# Edits to a nanobody directed at the tryptophan synthase alpha chain

The target was the tryptophan synthase alpha chain (trpA) of Haloarcula marismortui.

Target sequence: MGLERAFADEPAFVPYLAAGDPNYEASLEYVEALARGGADVIELGLPFSEPIAEGKTIQNAIVRSLEAGMTPDRFFQFVEDLDVDVPLVCMTYYNLIYQYGEGDSESRSDSENASGETASQGPRPFVEKAAAVGIEGLVVPDLPGEEAGPLRTACDEFDLDLVFIVAPTTKGDRLERMLEQVSGYVYVQARLGVTGAREDVDDATEDSLARLSDWDVPKAVGFGIKTGAHAERIVSAGADGIIVGSALVDIVAEGHENGDSTDAVADRLEAKARELKEGALRGAAERPQPERT

Starting nanobody, numbered sequentially and not by an antibody scheme: EVQLVESGGGLVQAGGSLRLSCAASGFTFSDNWVGWYRQAPGKQRVVVASITSGGSTKYSNSVKGRFTISRDNAKNTVYLQMNSLKPEDTAVYYCARHYYGDYFPLFDHWGQGTQVTVSS

Here is the predicted structure of the unmutated complex.
């Protein structure tokens, strides 16, 4: 729907950062640097303290952000404070979305939450607020497609895209049902079992894209991309875009560990973004031209 | 074919204990992360505990100190030892496989669930 436009004319570069890592002010500059570097859509992680196991790089980013004070309300302010012209997508877990409108569940019986409605029964208050601050889509990795109905309904009401993730194990009827609900683009996770930084992008990408070739939704690949050469291979293999997270989060983490200035880290992020976008453009130029009839 | 089969649920009095098991097949179990989730009547499914392939664990605040997640890679099984059970622990308990994507865990398969009922 709305996010599909980012894939219309050239391959999209979709970077991810955890919002507020390592702090609110630096993170604004880092996201803006990715936009200057050529981002077409930016995925912002809304950190939430859940007992969900995560990889070390991302776990540490979430901890830094939470310790610096990130909350759902600060995240929405963060989105309003960003000075970027590209669509923004929120990545978070369903329980945070569901509970947002309730506020503290202990206070529910005594007062209304910030949304003032029966938000305790669903995701609508979060989606309404996300739309109001300019978020155009959601990625919810822990929400199975068959359980996405309430969120899909809220997203349709407020004109947000709901981006689904396809893994190599997503097959048959499950894949079809998921693809019937997806909007904006599909996140293609081409490989399984990766921890830490990725070094290799392999032939599994071609297999995943082939399984999806009958579906007209844009396919963005989000696995193992660290360099312009990786981006080039992925797009040359048929991806409509690339999604890059851990490689960028690593730049933020390394800068924080080394005590580097915000400007220095932002410059590295912009340069990496440019490298990745240019790689994607090269990959598109290498594809056979499709028959247009 | 990926399968996750939960067992060990049942009716128990408050203060009692249960041990849930999740038998996994159809994938390389030792490379994957596993979580226990629960869904109480009329509520959303929420995470209770998770364990990485390397054995690191996390727990929700509501169960910390009472529940223990563990894994036996030789048997392709994850366990949830539930002690000091309370009526609010009444739920259908699910195990779920997730694996680490580029920057998030991806939840791609769930078990059928096992009912736990804690009477007051």
């Amino acid at each position: 729907m709305g996010l599909e436009r980012a894939f219309a004319d050239e391959p999209a570069f979709v970077p991810y950062l955890a919002a507020g890592d390592p702090n609110y002010e630096a993170s604004l500059e880092y996201v803006e640097a990715l936009a200057r570097g050529g981002a077409d859509v930016i995925e912002l992680g809304l950190p939430f303290s859940e007992p969900i196991a995560e990889g070390k790089t991302i776990q540490n980013a979430i901890v830094r952000s939470l310790e610096a004070g990130m909350t759902p309300d600060r995240f929405f302010q963060f989105v309003e404070d960003l000075d970027v012209d590209v669509p923004l997508v929120c990545m978070t877990y369903y329980n945070l979305i569901y509970q947002y409108g309730e506020g503290d569940s202990e206070s529910r019986s005594d007062s209304e939450n910030a949304s003032g409605e029966t938000a305790s029964q669903g995701p609508r208050p979060f989606v309404e607020k996300a739309a109001a601050v300019g978020i155009e889509g959601l990625v919810v990795p822990d929400l199975p497609g068959e359980e996405a109905g309430p969120l899909r309904t809220a997203c349709d009401e407020f004109d947000l895209d709901l981006v689904f993730i396809v893994a190599p194990t997503t097959k048959g009827d499950r894949l079809e049902r998921m693809l019937e609900q997806v909007s904006g683009y599909v996140y293609v996770q081409a490989r399984l079992g990766v921890t830490g930084a990725r070094e290799d992008v392999d032939d599994a990408t071609e297999d995943s894209l082939a399984r999806l070739s009958d579906w007209d939704v844009p396919k963005a690949v989000g696995f193992g991309i660290k360099t312009g050469a990786h981006a080039e291979r992925i797009v040359s293999a048929g991806a409509d875009g690339i999604i890059v997270g851990s490689a960028l989060v690593d730049i933020v983490a390394e800068g924080h560990e080394n005590g580097d200035s915000t400007d220095a880290v932002a410059d590295r992020l912009e340069a990496k973004a440019r490298e990745l976008k240019e790689g994607a453009l090269r990959g598109a130029a290498e594809r056979p031209q499709p028959e247009r009839t | 074919e990926v399968q996750l089969v939960e067992s060990g649920g049942g009716l128990v009095q408050a203060g009692g204990s249960l041990r849930l098991s999740c038998a996994a097949s159809g994938f390389t179990f030792s490379d994957n992360w596993v979580g226990w989730y629960r869904q109480a009547p009329g509520k959303q499914r929420v995470v209770v505990a998770s364990i990485t392939s390397g054995g690191s664990t996390k727990y929700s605040n509501s169960v910390k100190g009472r529940f223990t997640i563990s894994r036996d890679n030789a048997k392709n099984t994850v366990y949830l030892q539930m002690n000091s059970l309370k009526p609010e622990d009444t739920a259908v308990y699910y195990c779920a496989r997730h694996y680490y994507g580029d920057y998030f865990p991806l939840f791609d398969h769930w078990g059928q669930g096992t009912q736990v009922t804690v009477s007051s």

All structures and outcomes below came from computational predictions of the interface, and none was measured.

(1) The first trial applied F27S/S50V/H98T to the starting binder. In CDR2, S50 lay against target I52 and A53 and hydrogen-bonded to the backbone of target P51 and A53. F27 in CDR1 had no lasting contact, and H98 in CDR3 only grazed target A53. The variant seemed, as modelled, to bind more strongly than the start, and it became the incumbent. V50 gave up the hydrogen bonds but kept the packing. Valine plausibly suited these nonpolar neighbours, although no single edit could be credited.

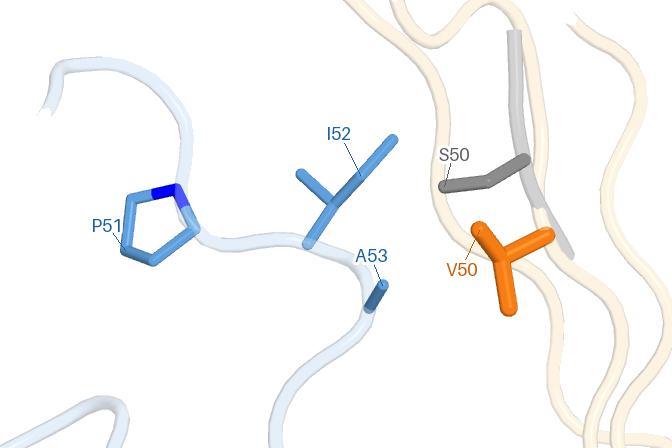
The S50V edit beside target P51, I52 and A53, with the old side chain in gray, the new one in orange and target residues in blue. Dashes in these pictures mark polar contacts in a single prediction; the discussion ignores those that don't recur across predictions.

(2) W33A/P105T replaced a CDR1 tryptophan and a CDR3 proline, both resting against target A53 and E54. Predicted affinity was compromised, and the incumbent stayed. T105 hydrogen-bonded to the backbone of those two residues and, through its own backbone, to target Y93. A33 scarcely reached target A53, and binder V47 and V50 lost touch with target I52. In this background, the lost packing may have outweighed the new bonds.

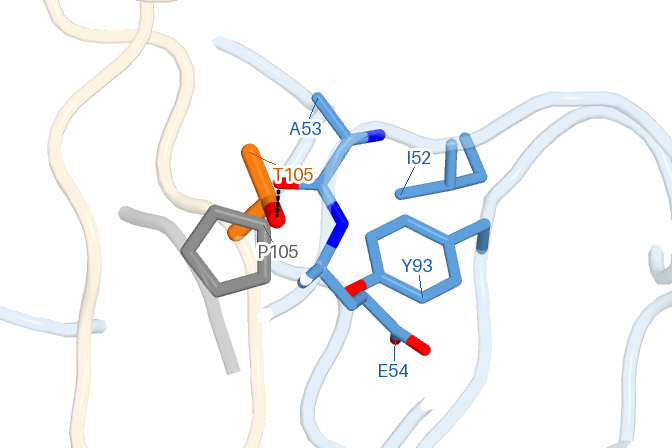
The P105T edit, with target I52, A53, E54 and Y93.

(3) S27F/W33A/P105T repeated both replacements beside target A53 and E54 and returned the noncontacting S27 to phenylalanine. With these edits present, the binder's hold was predicted to tighten, and the variant became the incumbent. T105 formed hydrogen bonds with target A53, E54 and Y93, while neither A33 nor F27 engaged the target. Only position 27 distinguished this design from the preceding one, so phenylalanine made the difference here, perhaps by supporting the fold of CDR1.

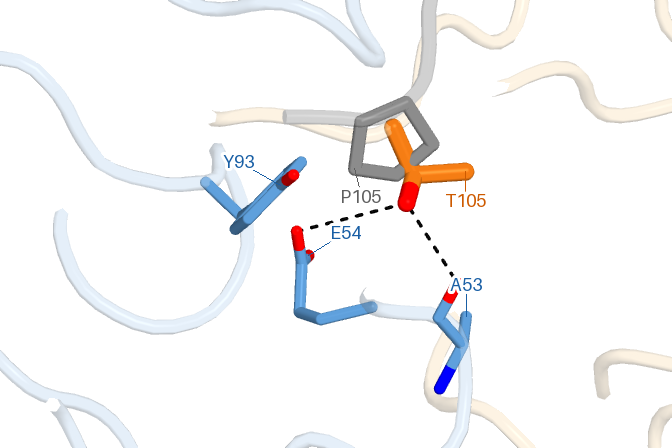
The P105T edit, with target A53, E54 and Y93.

(4) A33H/V34M altered adjacent CDR1 residues, neither in regular contact with the target. The variant appeared in the prediction to bind about as strongly as the incumbent and was not adopted. H33 and M34 also stayed clear of the target, consistent with the unchanged outcome.

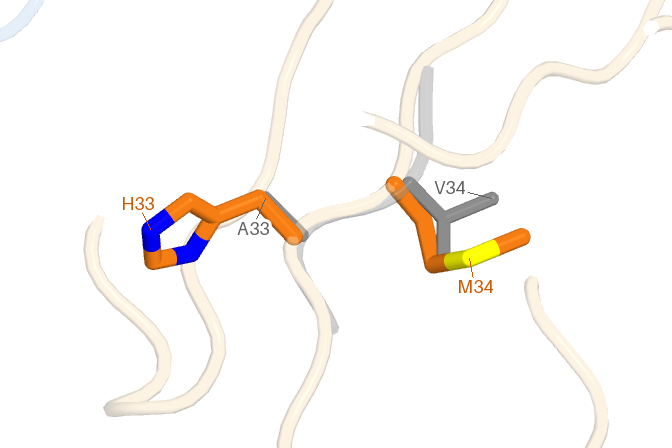
The A33H/V34M edits, with no target residue near enough to be drawn.

(5) F27S/V34M/L106I combined edits at two noncontacting CDR1 positions with one in CDR3, where L106 sat against target P141 and I165. Computed affinity declined, and the incumbent was retained. I106 kept target I165 but exchanged P141 for Q189, and binder T105 lost its hydrogen bonds to target E54. Isoleucine branches closer to the backbone and may have shifted the loop, but the removal of F27 could equally have contributed.

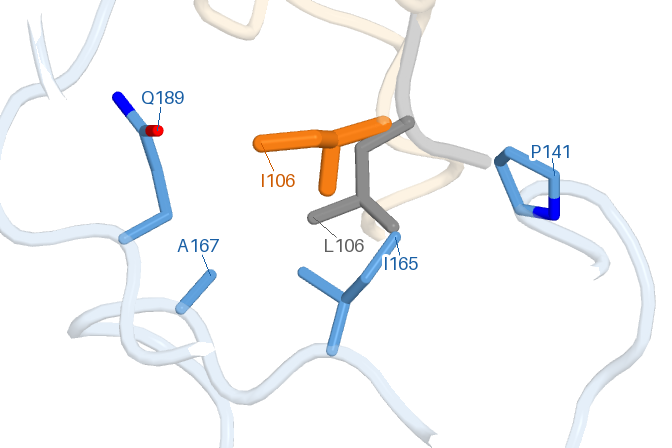
The L106I edit, with target P141, I165, A167 and Q189.

(6) L106Y alone replaced the same leucine beside target P141 and I165. With tyrosine there, the modelled hold loosened greatly, and the edit was dropped. Y106 kept both contacts and added target A167, but binder K58, N61 and Y100 lost contacts with target I52, E50 and G55, respectively. The larger, more polar ring probably fitted only by disturbing other parts of the interface.

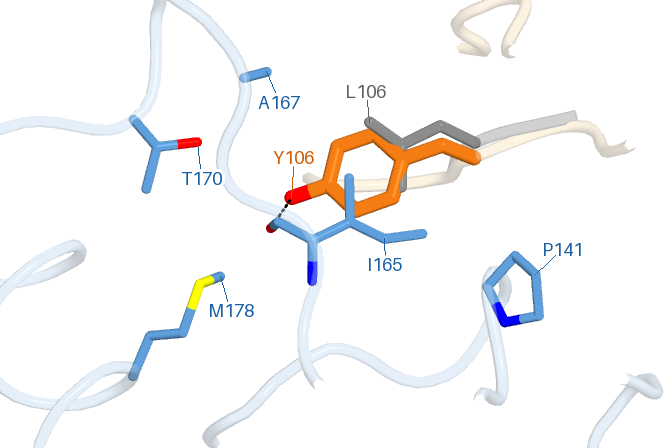
The L106Y edit, with target P141, I165, A167, T170 and M178.

(7) N32Y enlarged a CDR1 residue that had no persistent partner on the target. The variant was predicted to bind less strongly than the incumbent and was set aside. Y32 merely brushed target L192. Elsewhere, binder Y99 gained contact with target Q189 and binder V46 lost target N95. The ring apparently found little surface to cover, though the contacts did not clearly explain the decline.

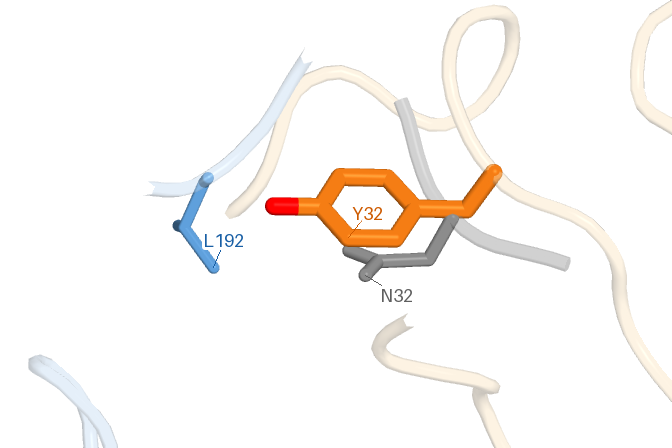
The N32Y edit, with target L192.

(8) N32D/F107Y changed that same asparagine together with F107 in CDR3, which leaned on target Y93 and D142 and shared a backbone hydrogen bond with target P141. Predicted affinity was essentially unaltered, so the incumbent stood. Y107 preserved the packing without the backbone bond, and D32 only skimmed target G193. Binder K58 and W110 also lost hydrogen bonds. Tyrosine seemed able to fill the role of the phenylalanine ring, but its effect could not be separated from that of N32D.

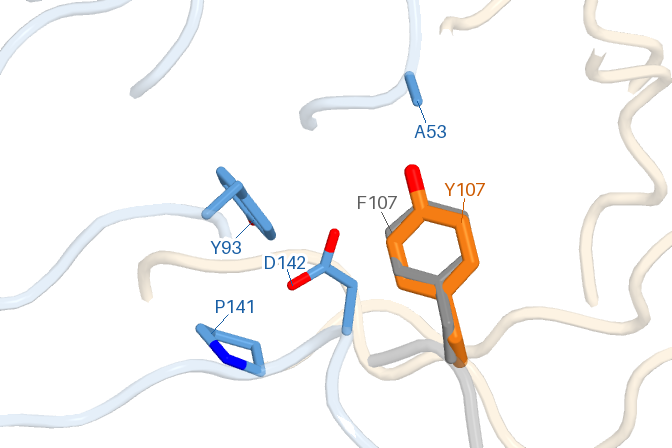
The F107Y edit, with target A53, Y93, P141 and D142.

(9) A33H/V34M/F107Y joined the noncontacting CDR1 pair from trial 4 to the replacement of F107 beside target Y93, P141 and D142. Given all three edits, the hold was expected to tighten, and this variant became the incumbent. Y107 retained both the packing and the backbone bond, while H33 and M34 remained off the target. Comparison with trial 4 indicated that tyrosine helped in this background, although trial 8 had shown no gain in another. Its hydroxyl formed no identified bond that would explain the benefit.

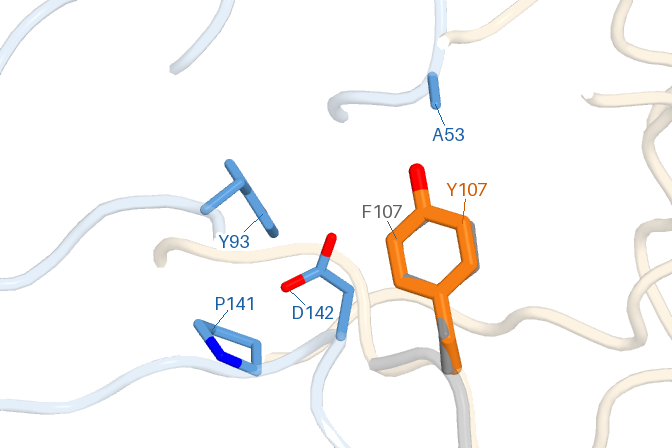
The F107Y edit, shown beside target A53, Y93, P141 and D142.

(10) F27S/H33A/Y107F shrank two CDR1 residues lying off the target and removed the hydroxyl from Y107, the partner of target Y93, P141 and D142. In the model, the variant seemed to bind far less strongly than the incumbent, which was kept. F107 held on to target P141 and D142 but lost Y93, and the salt bridge from binder K43 to target E102 disappeared. Since A33 and F107 had been tolerated together earlier, the loss of F27 was a plausible contributor, though it was not isolated.

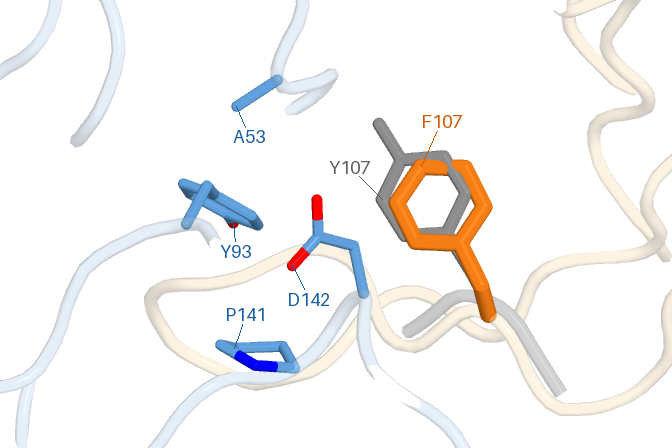
The Y107F edit, with target A53, Y93, P141 and D142.

(11) F27L/S56D/L106I changed noncontacting residues in CDR1 and CDR2 along with L106, which now touched target I165. Computed affinity stayed about level, and the edits were not carried forward. I106 lay against target Q189 instead, and binder Y107 lost its backbone bond to target P141. Binder H33 and S53, however, reached target V194. Gains and losses may have roughly cancelled.

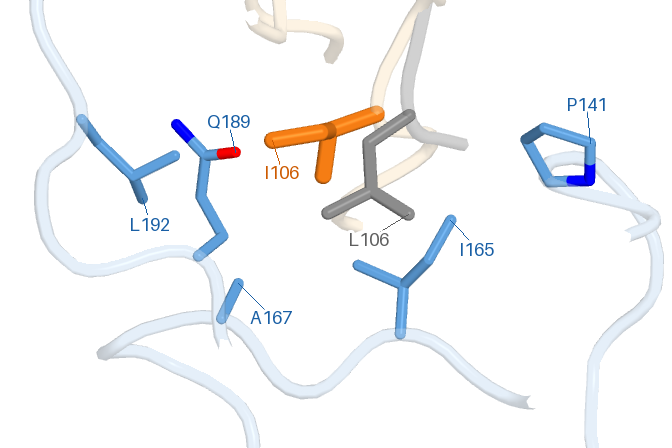
The L106I edit, with target P141, I165, A167, Q189 and L192.

(12) N32A/V50L trimmed the noncontacting CDR1 asparagine and lengthened V50, which rested on target A53. With this pair in place, the predicted hold loosened sharply, and the incumbent remained. L50 still met target A53, and A32 made no contact. In the binder's framework, Q44 moved from target Y94 and Y98 to F48 and S49, and K43 lost its salt bridge. Leucine may have been too long for the site and tilted the binder, although an effect of N32A could not be excluded.

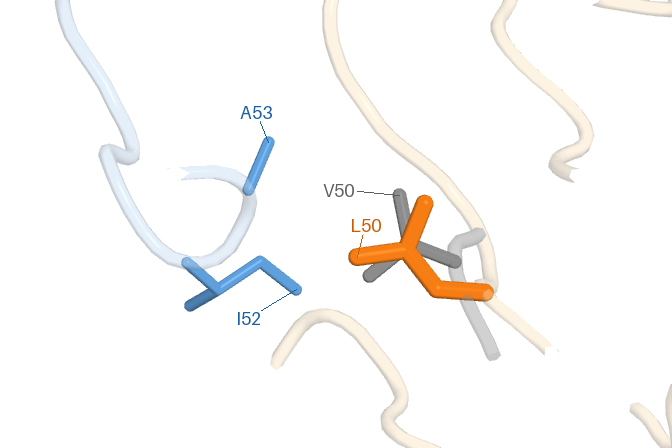
The V50L edit, with target I52 and A53.

(13) F27S/N32D/H109Y paired two CDR1 edits away from the target with one at H109 in CDR3, which lay just within reach of target T169 and R174. The variant was modelled as binding about as strongly as the incumbent and did not replace it. Y109 hydrogen-bonded to the backbone of target T169, and it both bonded to and lay along target R174. Either these contacts were worth little or the CDR1 edits offset them.

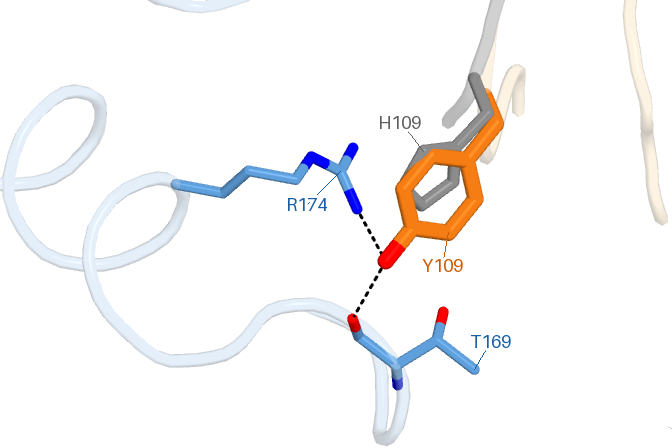
The H109Y edit, with target T169 and R174.

(14) H109Y alone replaced the histidine at the edge of target T169 and R174. Predicted affinity fell, and the edit was not kept. Y109 bonded to the backbone of target T169 but did not engage R174, while binder Y107 lost its bond to target P141. Tyrosine was therefore unfavorable by itself, and F27S/N32D appeared to have compensated for it in trial 13, perhaps by letting the ring settle differently.

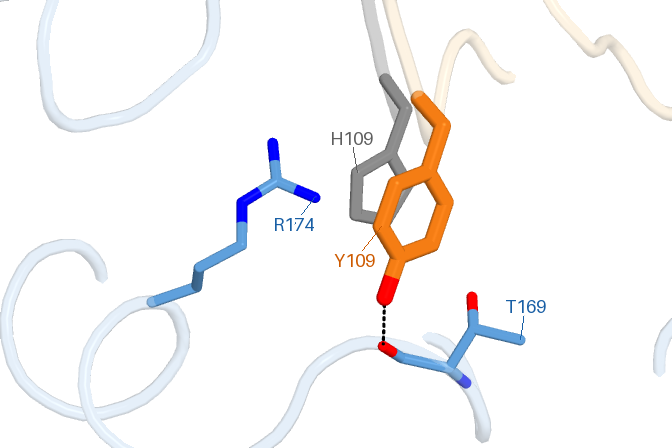
The H109Y edit, shown beside target T169 and R174.

The best design overall was that of trial 9, which differed from the start by W33H/V34M/S50V/H98T/P105T/F107Y. It was predicted to bind far more strongly than the start, and its interface was modelled with confidence.

Final sequence: EVQLVESGGGLVQAGGSLRLSCAASGFTFSDNHMGWYRQAPGKQRVVVAVITSGGSTKYSNSVKGRFTISRDNAKNTVYLQMNSLKPEDTAVYYCARTYYGDYFTLYDHWGQGTQVTVSS

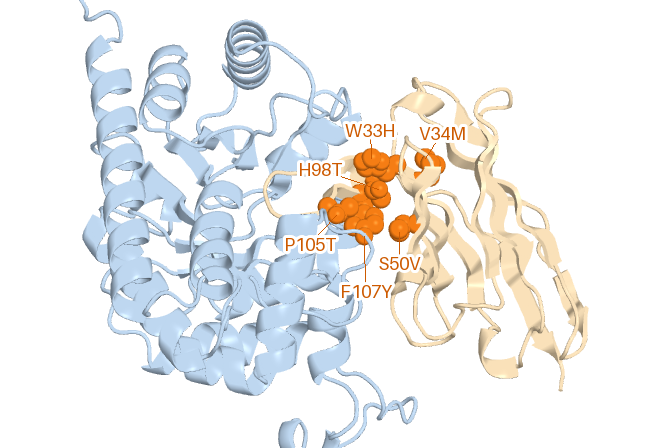
The whole final complex, with the target in pale blue, the binder in pale orange and side chains that differ from the start as orange spheres.

The predictions favored an interface carried mainly by CDR3. Aromatic Y103 and F104 occupied a largely hydrophobic site around target M91 and Y187, with Y103 also hydrogen-bonding to target E43. Binder D102 bonded to target G245 and S246, and binder D108 to target T169 and R174. In the framework, the basic K43 and R45 paired with target E102 and E147. None of these positions was edited, so their importance was inferred from contacts alone.

Among the edited binder positions, the favored combination had a compact valine at 50 against target A53, a hydrogen-bonding threonine at 105 beside target E54, leucine at 106 against target I165, and tyrosine at 107 against target Y93 and D142. Phenylalanine was the safer choice at 27 despite lying off the interface, although serine and leucine were tolerated in some combinations. The predictions argued against introducing tyrosine alone at 32, at 109 and especially at 106, and against leucine at 50 together with N32A. At these positions, a larger side chain could keep or add local contacts while others were lost elsewhere in the interface.